Side-chain choices for a nanobody against a DUF1573 protein

The surface covered by the binder was a patch of strands and loops on a DUF1573 domain-containing protein from Capnocytophaga canis. It offered exposed backbone, several hydrophobic side chains and some acidic ones. The binder was a nanobody of 112 residues. No experimental measurements were used, so every structure and binding effect here is a computational prediction.

Target sequence: MSYKYFLIFLFLLISCQEKKTKTGSVKQASRSVEYEVSEGVLEPKRNRIKIQNVKKGERLVQRFILSNTGTEMVRILGNDASCNCTEVLISKKEIQPTDTISVQMIIETSDKEVGNHNVNTVLTTNGKQKFYNLEIDFTVVTND

Starting nanobody: EVQLVESGGGLVQAGGSLRLSCVASGINVGSHDMAWYRQPPGNERDWVATISREYIIRADSVKGRFTVSRDNAKNTLYLQMNSLEPEDTATYYCWDFKHNIWGQGTLVTVSS

Predicted structure:
Amino acid sequence: MSYKYFLIFLFLLISCQEKKTKTGSVKQASRSVEYEVSEGVLEPKRNRIKIQNVKKGERLVQRFILSNTGTEMVRILGNDASCNCTEVLISKKEIQPTDTISVQMIIETSDKEVGNHNVNTVLTTNGKQKFYNLEIDFTVVTND
Amino acid sequence: EVQLVESGGGLVQAGGSLRLSCVASGINVGSHDMAWYRQPPGNERDWVATISREYIIRADSVKGRFTVSRDNAKNTLYLQMNSLEPEDTATYYCWDFKHNIWGQGTLVTVSS
């Protein structure tokens, strides 16, 4: 039994897993958290939704699906919605390889004028792509 | 209107230090996710670091050498660059992804 082959094999396995897990690791600090980069690839199925014939006061509920098509875990670090009319619910913030998450946007339309509107949320991640824009276009019509 | 203005670039010897500033107007840097990018000569823009109120993340190539911070009272984002290497030569940009606003950039040249 060769210690050289055992050490090389163990090092390669440990190095591959340690690099991937270290890339997604979180150090808890008293002030700000510093995250490691990830080689993971988060891919939205779509990044824009269009809705016609929205009645004023209607609550819109729309969902975006994102998949990790890379080989490392991707973490969503934050989200920032374009207006206070929008609530964003994210099912989980750590997305393993081959896994999916949903980002639900809930839009209150009571203060929206008749016509076309756009709202969005920006996701920030530690993956290969750092920022994602998820948009909803909708048209408000009169209530008969 | 959102506007970002970078400054503090220049010529520095390898091993030296520079502090870059990004002064913002029309947004509050303390409430937005902000980023530093750099564009080496003849190359694409590369991400350097992201900072928000709750988190920081830096590219592996700059860890231990670059520090990102901000001063909310001055509405200014900083990039402290230490132990500079010739491969750090680039035009440095701050970026507000939410508004898709870039600054004009500030050139950093590191001589060997």
């Amino acid at each position: 039994m060769s210690y050289k082959y055992f050490l090389i094999f163990l090092f390669l396995l440990i190095s591959c897993q340690e690099k991937k897990t270290k890339t997604g690791s979180v150090k808890q600090a008293s002030r700000s958290v510093e995250y490691e980069v990830s080689e993971g690839v988060l891919e939205p199925k779509r990044n824009r939704i269009k809705i016609q014939n929205v009645k004023k006061g209607e609550r819109l509920v729309q969902r975006f699906i994102l998949s990790n098509t890379g080989t490392e875990m991707v973490r969503i670090l934050g989200n920032d919605a374009s207006c206070n009319c929008t609530e964003v619910l994210i099912s989980k913030k750590e997305i393993q390889p081959t896994d999916t998450i949903s980002v639900q946007m809930i839009i209150e339309t009571s203060d929206k004028e008749v016509g076309n509107h756009n709202v969005n949320t920006v996701l920030t991640t530690n993956g290969k792509q750092k920022f994602y824009n998820l948009e909803i276009d909708f048209t408000v019509v009169t209530n008969d | 209107e959102v506007q970002l203005v970078e400054s503090g670039g220049g010529l520095v010897q390898a091993g030296g230090s520079l502090r870059l500033s990004c002064v913002a107007s029309g947004i509050n840097v303390g409430s937005h996710d902000m980023a530093w990018y750099r564009q080496p000569p003849g190359n694409e823009r590369d991400w350097v670091a992201t900072i928000s109120r709750e988190y920081i993340i830096r590219a592996d190539s700059v860890k231990g050498r670059f520090t990102v911070s901000r001063d909310n009272a001055k509405n200014t984002l900083y990039l402290q660059m230490n132990s500079l290497e010739p491969e750090d030569t680039a035009t440095y940009y701050c970026w507000d992804f939410k508004h898709n606003i870039w600054g004009q950039g500030t050139l950093v040249t590191v001589s060997s």

Residues are numbered sequentially along each chain, without an antibody numbering scheme. In the starting model, the binder's CDR2 loop ran alongside the target's Val33 to Val37, with Glu54 and Ile56 of the binder making backbone-to-backbone hydrogen bonds. CDR3 lay against the target's Val122, Phe131 and Asp80. Each design was made by mutating the best binder so far, called the incumbent, and was then compared with it.

Design 1. With valine in place of Thr50 and serine in place of Arg58, both in CDR2, the binder was predicted to bind far less avidly than the incumbent. Thr50 had only grazed the target's Thr124 and Phe131, while Arg58 had formed a salt bridge with the target's Glu34. Serine is too short and uncharged to replace that bridge, and valine lacks threonine's hydroxyl. The variant could not be placed reliably on the target, and either mutation may have been responsible. The starting design remained the incumbent.

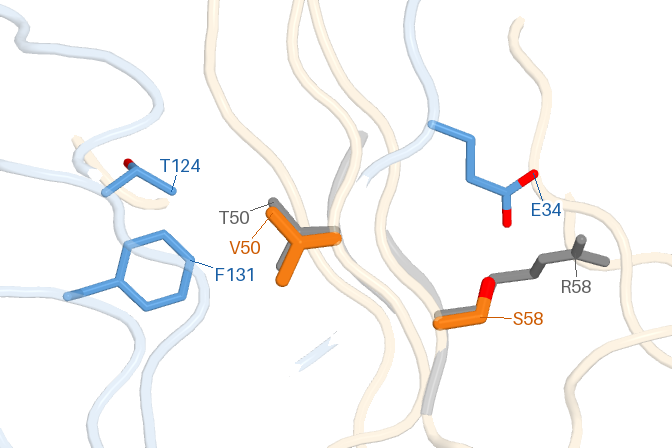
Valine in place of Thr50 and serine in place of Arg58, laid onto the earlier pose near the target's Glu34, Thr124 and Phe131, with old side chains gray, new ones orange and target residues blue. These views use one predicted model apiece and draw its polar contacts as dashes; the text counts only contacts that most of the models share.

Design 2. For isoleucine in place of Phe97, in CDR3, the computed verdict was an improved binder. Phenylalanine had rested against the target's Val122, Phe131, Tyr132 and Asn133. Isoleucine kept only Val122 and Phe131, while the binder's Ile57 gained contact with the target's Leu77. A compact, branched side chain may have let the nanobody settle more comfortably, even though it touched less of the target itself. Ile97 was carried forward.

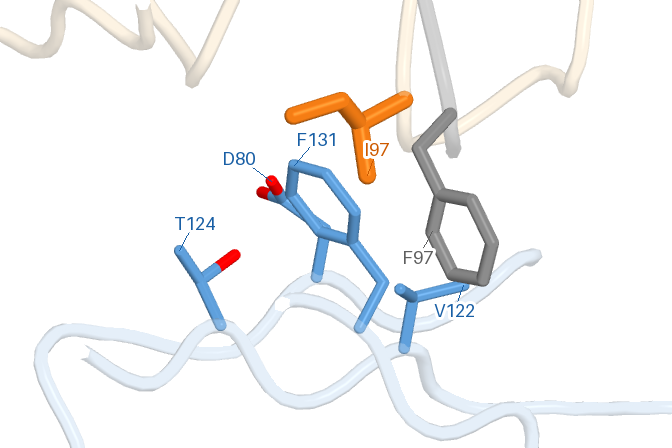
Isoleucine in place of Phe97, with the old binder laid onto the new pose beside the target's Asp80, Val122, Thr124 and Phe131.

Design 3. Lysine in place of Arg58 gave a binder predicted to be about on par with the incumbent. Both side chains are long and positively charged, and both formed the salt bridge with the target's Glu34. The particular shape of arginine's guanidinium group therefore seemed unimportant here. With nothing gained, the incumbent kept Arg58.

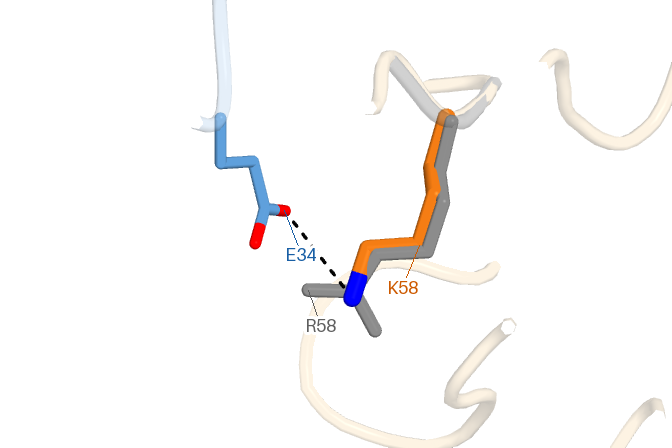
Lysine in place of Arg58, beside the target's Glu34.

Design 4. When the binder took on glutamine in place of His32, in CDR1, and aspartate in place of Thr50, the predicted result was a large loss of binding. His32 had made no lasting contact, and Thr50 had only brushed the target's Phe131. No trustworthy model of the new complex emerged. A carboxylate next to an aromatic ring could be costly to shield from water, but aspartate was not tested apart from glutamine. Neither mutation was kept.

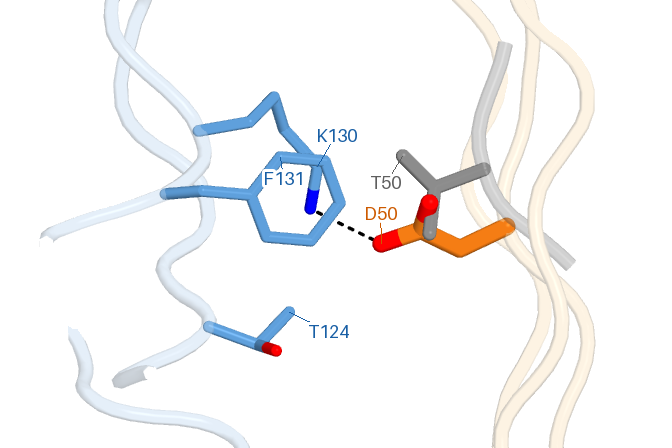
Aspartate in place of Thr50, near the target's Thr124, Lys130 and Phe131.

Design 5. With asparagine in place of Asp33, in CDR1, and tyrosine in place of Arg58, the incumbent was outperformed in the prediction. The binder's Asp33 had by then only lightly touched the target's Thr124. Asparagine instead lay against the target's Asp80 and hydrogen-bonded to it, which made chemical sense, since an amide can donate a hydrogen bond where a second carboxylate would be repelled. Tyr58 gave up the salt bridge and leaned against the target's Glu34, and the binder's Ile97 gained contact with Asp80. The credit could not be divided, but a positive charge at position 58 was evidently dispensable in this combination. Both mutations were carried forward.

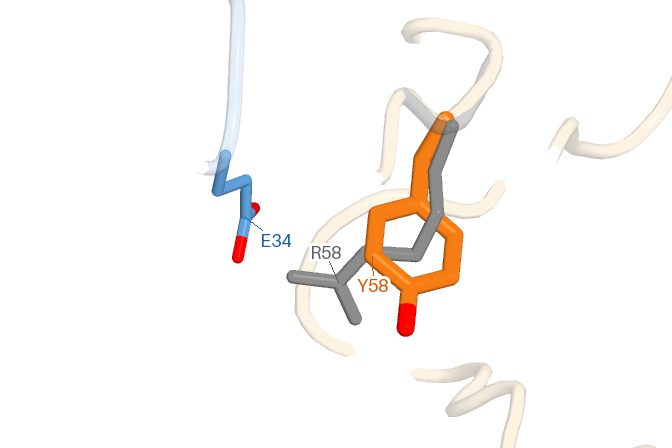
Tyrosine in place of Arg58, beside the target's Glu34.

Design 6. Once glycine was put in place of Arg53, in CDR2, the modelled interaction was weakened. Arg53 had made a backbone hydrogen bond to the target's Ser32, whereas glycine held no persistent contact. The binder's Ser52 also lost its bond to Ser32 and formed one to the backbone of the target's Leu77, and the binder's Tyr55 shifted from the target's Thr124 toward Val33. Glycine allows extra backbone conformations, so the loop probably rearranged, in this setting without enough compensation. The incumbent stood.

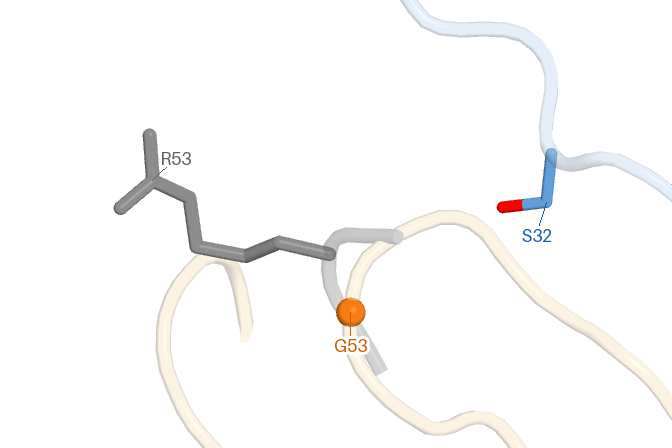
Glycine in place of Arg53, beside the target's Ser32.

Design 7. The binder with methionine in place of Ile97 was expected to bind much less avidly than the incumbent. Isoleucine had nestled against the target's Asp80, Val122 and Phe131, but the methionine variant found no dependable binding position. Because this mutation came alone, it showed that hydrophobicity was not enough at this site. Methionine is longer, unbranched and more flexible, and presumably filled the space less well. Ile97 stayed.

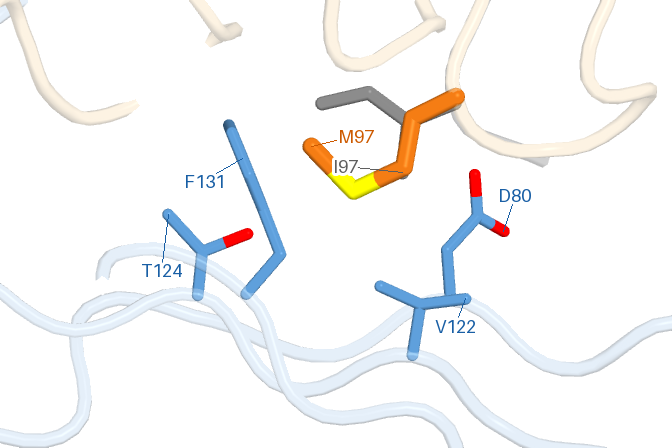
Methionine in place of Ile97, near the target's Asp80, Val122, Thr124 and Phe131.

Design 8. For threonine in place of Arg53, leucine in place of Glu54 and histidine in place of Tyr58, the predicted verdict was a badly impaired binder. Thr53 kept the backbone hydrogen bond to the target's Ser32, Leu54 kept the backbone pairing with the target's Val33, and His58 hydrogen-bonded to the target's Glu34, where tyrosine had simply rested. The binder's Ile56 and Lys63 even gained contacts with the target's Glu34 and Glu36, respectively. These contacts did not explain the loss, and the design was set aside.

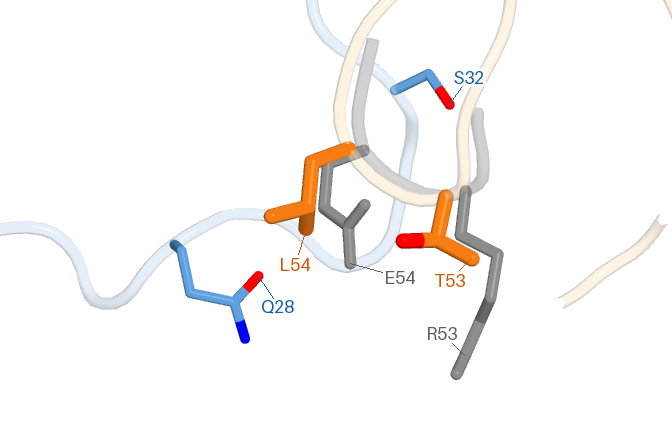
Leucine in place of Glu54 and threonine in place of Arg53, near the target's Gln28 and Ser32.

Design 9. Arginine in place of His32 and leucine in place of Met34, both in CDR1, together with glycine in place of Arg53, gave a binder predicted to be far looser than the incumbent. Arg32 formed a salt bridge with the target's Asp80, which histidine had not engaged, while the binder's position 34 stayed out of steady contact. As in design 6, the binder's positions 52 and 53 lost their bonds to the target's Ser32, and its Tyr55 moved from the target's Thr124 to Val33. Glycine probably accounted for part of the loss, and the new salt bridge did not rescue the combination. None of these mutations was kept.

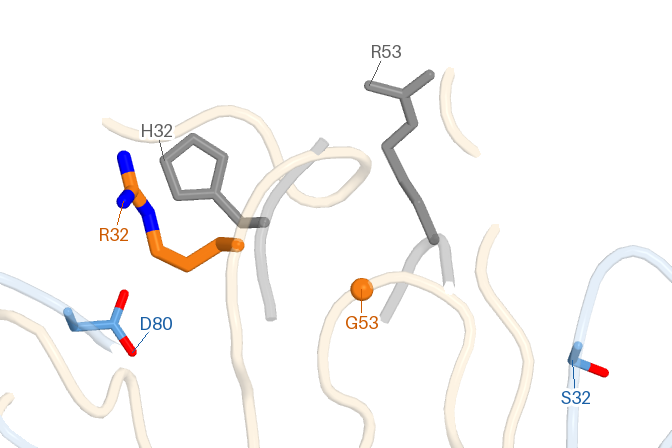
Glycine in place of Arg53 and arginine in place of His32, with the target's Ser32 and Asp80.

Design 10. When the binder took on histidine in place of Asn33, asparagine in place of Ile56 and leucine in place of Ile97, the computed result was a severe loss of binding. Asn33 had bonded to the target's Asp80, Ile56 had paired with the backbone of the target's Val33 and Tyr35, and Ile97 had sat against the target's Val122 and Phe131. The variant's placement was too uncertain to read new contacts. Asparagine favors an extended backbone less than isoleucine does, and leucine branches farther out, but with all three CDRs altered no single cause could be assigned. The incumbent was retained.

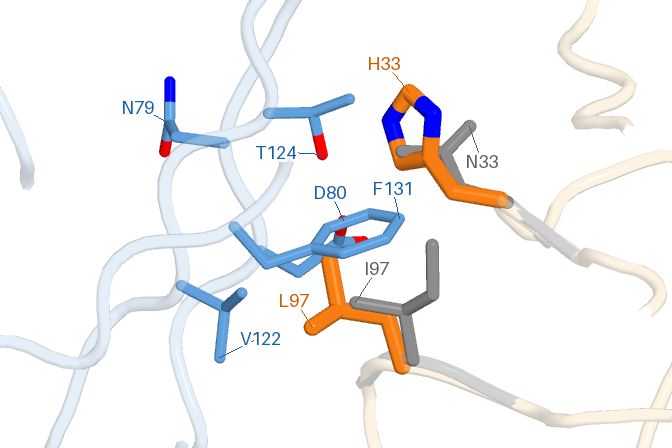
Leucine in place of Ile97 and histidine in place of Asn33, laid onto the earlier pose near the target's Asp80, Val122 and Phe131.

Design 11. With serine in place of Glu54 and tyrosine in place of Ile57, the incumbent remained by far the better predicted binder. Glu54 had engaged the target's Val33 through its backbone, which serine could in principle also do. Ile57 had fitted among the target's Tyr35, Glu36, Val37, Leu77 and Asn126. A tyrosine ring may have been too bulky for so enclosed a site, although it was not tested alone and the variant gave no credible complex to inspect. Both mutations were dropped.

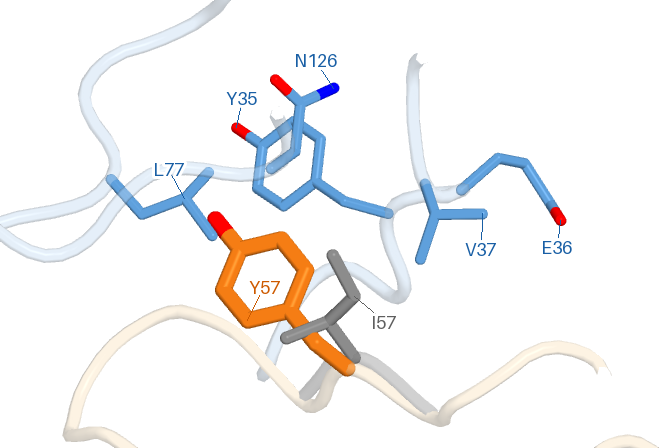
Tyrosine in place of Ile57, laid onto the earlier pose among the target's Tyr35, Glu36, Val37, Leu77 and Asn126.

Design 12. Once tyrosine was put in place of Ile56 and asparagine in place of Tyr58, the predicted interaction was undermined. Tyr56 preserved the backbone bonds to the target's Val33 and Tyr35 and the contact with Ser32. It also spread over the target's Val33 and Glu34, hydrogen-bonding to the latter. Asn58, however, only skimmed the target's Glu34, Tyr35 and Val37. Losing the ring that had covered Glu34 from position 58 may have outweighed the additions, though Tyr56 could have carried its own cost. The incumbent was unchanged.

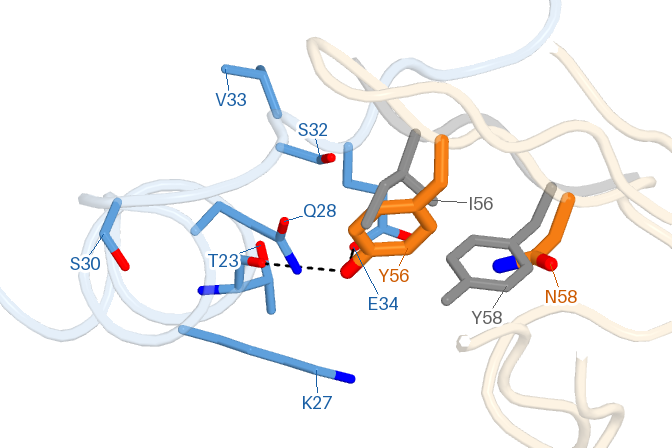
Tyrosine in place of Ile56 and asparagine in place of Tyr58, near the target's Ser32, Val33 and Glu34.

Design 13. The binder with alanine in place of Ser52 and phenylalanine in place of Ile97 was expected to bind far less avidly than the incumbent. Ser52 had made a backbone hydrogen bond to the target's Ser32, and Ile97 had touched the target's Asp80, Val122 and Phe131. No reliable arrangement was found for the variant. Restoring phenylalanine reversed the gain of design 2, which probably contributed. Yet the starting design had accommodated that ring, so alanine or the intervening mutations may also have mattered. Neither mutation was adopted.

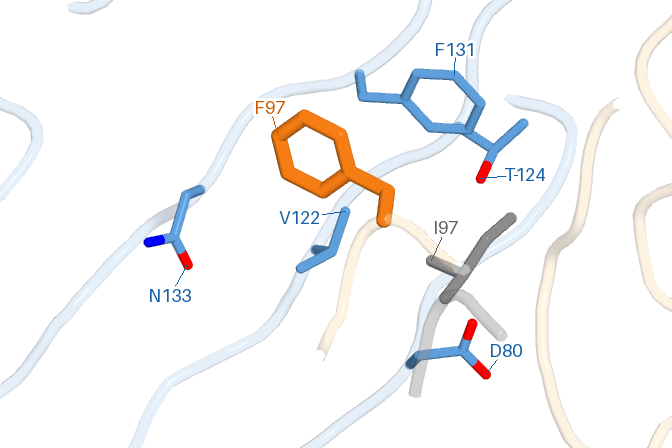
Phenylalanine in place of Ile97, near the target's Asp80, Val122, Phe131 and Asn133.

Design 14. For leucine in place of Ser52, leucine in place of Tyr55 and phenylalanine in place of Lys98, the computed verdict was a greatly impaired binder. Ser52 had bonded to the target's Ser32, Tyr55 had lain across the target's Tyr35, Leu77 and Thr124, and Lys98, in CDR3, had rested on the target's Asp80. The mutations added bulk at position 52, removed a broad ring and took a positive charge away from an acidic neighbor. Any of these could explain why the variant had no convincing place on the target. The incumbent stood.

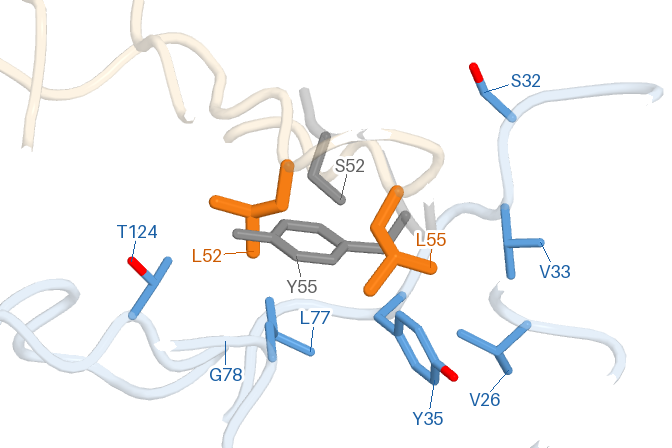
Leucine in place of both Tyr55 and Ser52, near the target's Ser32, Tyr35, Leu77 and Thr124.

Design 15. Valine in place of Ser52, glycine in place of Arg53 and serine in place of His99, in CDR3, gave a binder predicted to be tighter than the incumbent. Positions 52 and 53 again lost their bonds to the target's Ser32, and the binder's Tyr55 again moved from the target's Thr124 to Val33. This time, however, Val52 pressed against the target's Leu77 and Thr124. Neither Gly53 nor position 99, before or after mutation, held a lasting contact. Since glycine alone had been unfavorable, a plausible reading was that valine supplied a hydrophobic contact suited to the rearranged loop, although a contribution from Ser99 could not be excluded. All three mutations were carried forward.

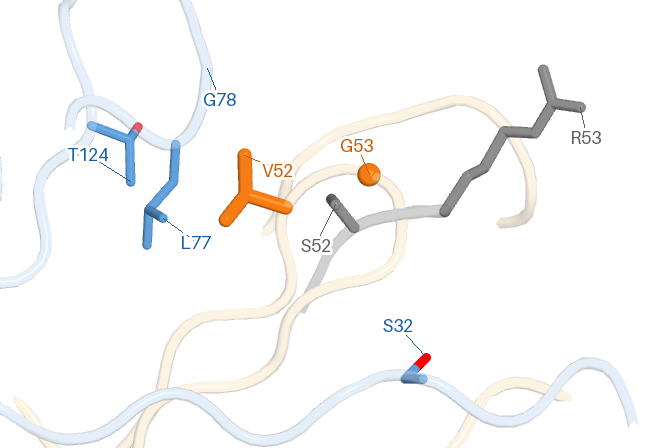
Valine in place of Ser52 and glycine in place of Arg53, near the target's Ser32, Leu77, Gly78 and Thr124.

Design 15 was the best overall, with a confidently modelled interface and far better predicted binding than the starting nanobody. It differed from the start by Asn33, Val52, Gly53, Tyr58, Ile97 and Ser99.

Final nanobody: EVQLVESGGGLVQAGGSLRLSCVASGINVGSHNMAWYRQPPGNERDWVATIVGEYIIYADSVKGRFTVSRDNAKNTLYLQMNSLEPEDTATYYCWDIKSNIWGQGTLVTVSS

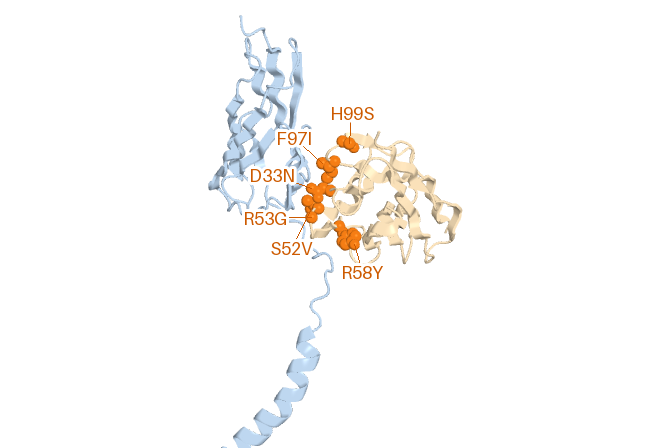
The whole final complex, with the target pale blue, the binder pale orange and the side chains that differ from the start as orange spheres.

The predictions favored a binder that paired its CDR2 backbone, at positions 54 and 56, with the target's Val33 and Tyr35, and covered the neighboring hydrophobic surface with well-fitted side chains. In the final model, the binder's Val52, Tyr55 and Ile57 gathered around the target's Leu77, while its Tyr37, Trp47, Thr50, Trp95 and Ile97 surrounded the target's Phe131. The clearest preference was for compact, branched isoleucine at position 97, over both phenylalanine and methionine.

At the target's acidic residues, the predictions favored the binder's neutral Asn33 by Asp80 together with Tyr58 against Glu34. The binder's Lys98 remained beside Asp80, and its Lys63 formed a salt bridge with the target's Glu36. The things to avoid were methionine or phenylalanine at position 97, and glycine at position 53 while serine remained at 52. Replacing Thr50, Glu54, Tyr55 or Ile57 also looked risky, although those mutations were only tested in combinations. An added salt bridge or hydrogen bond did not by itself guarantee better predicted binding.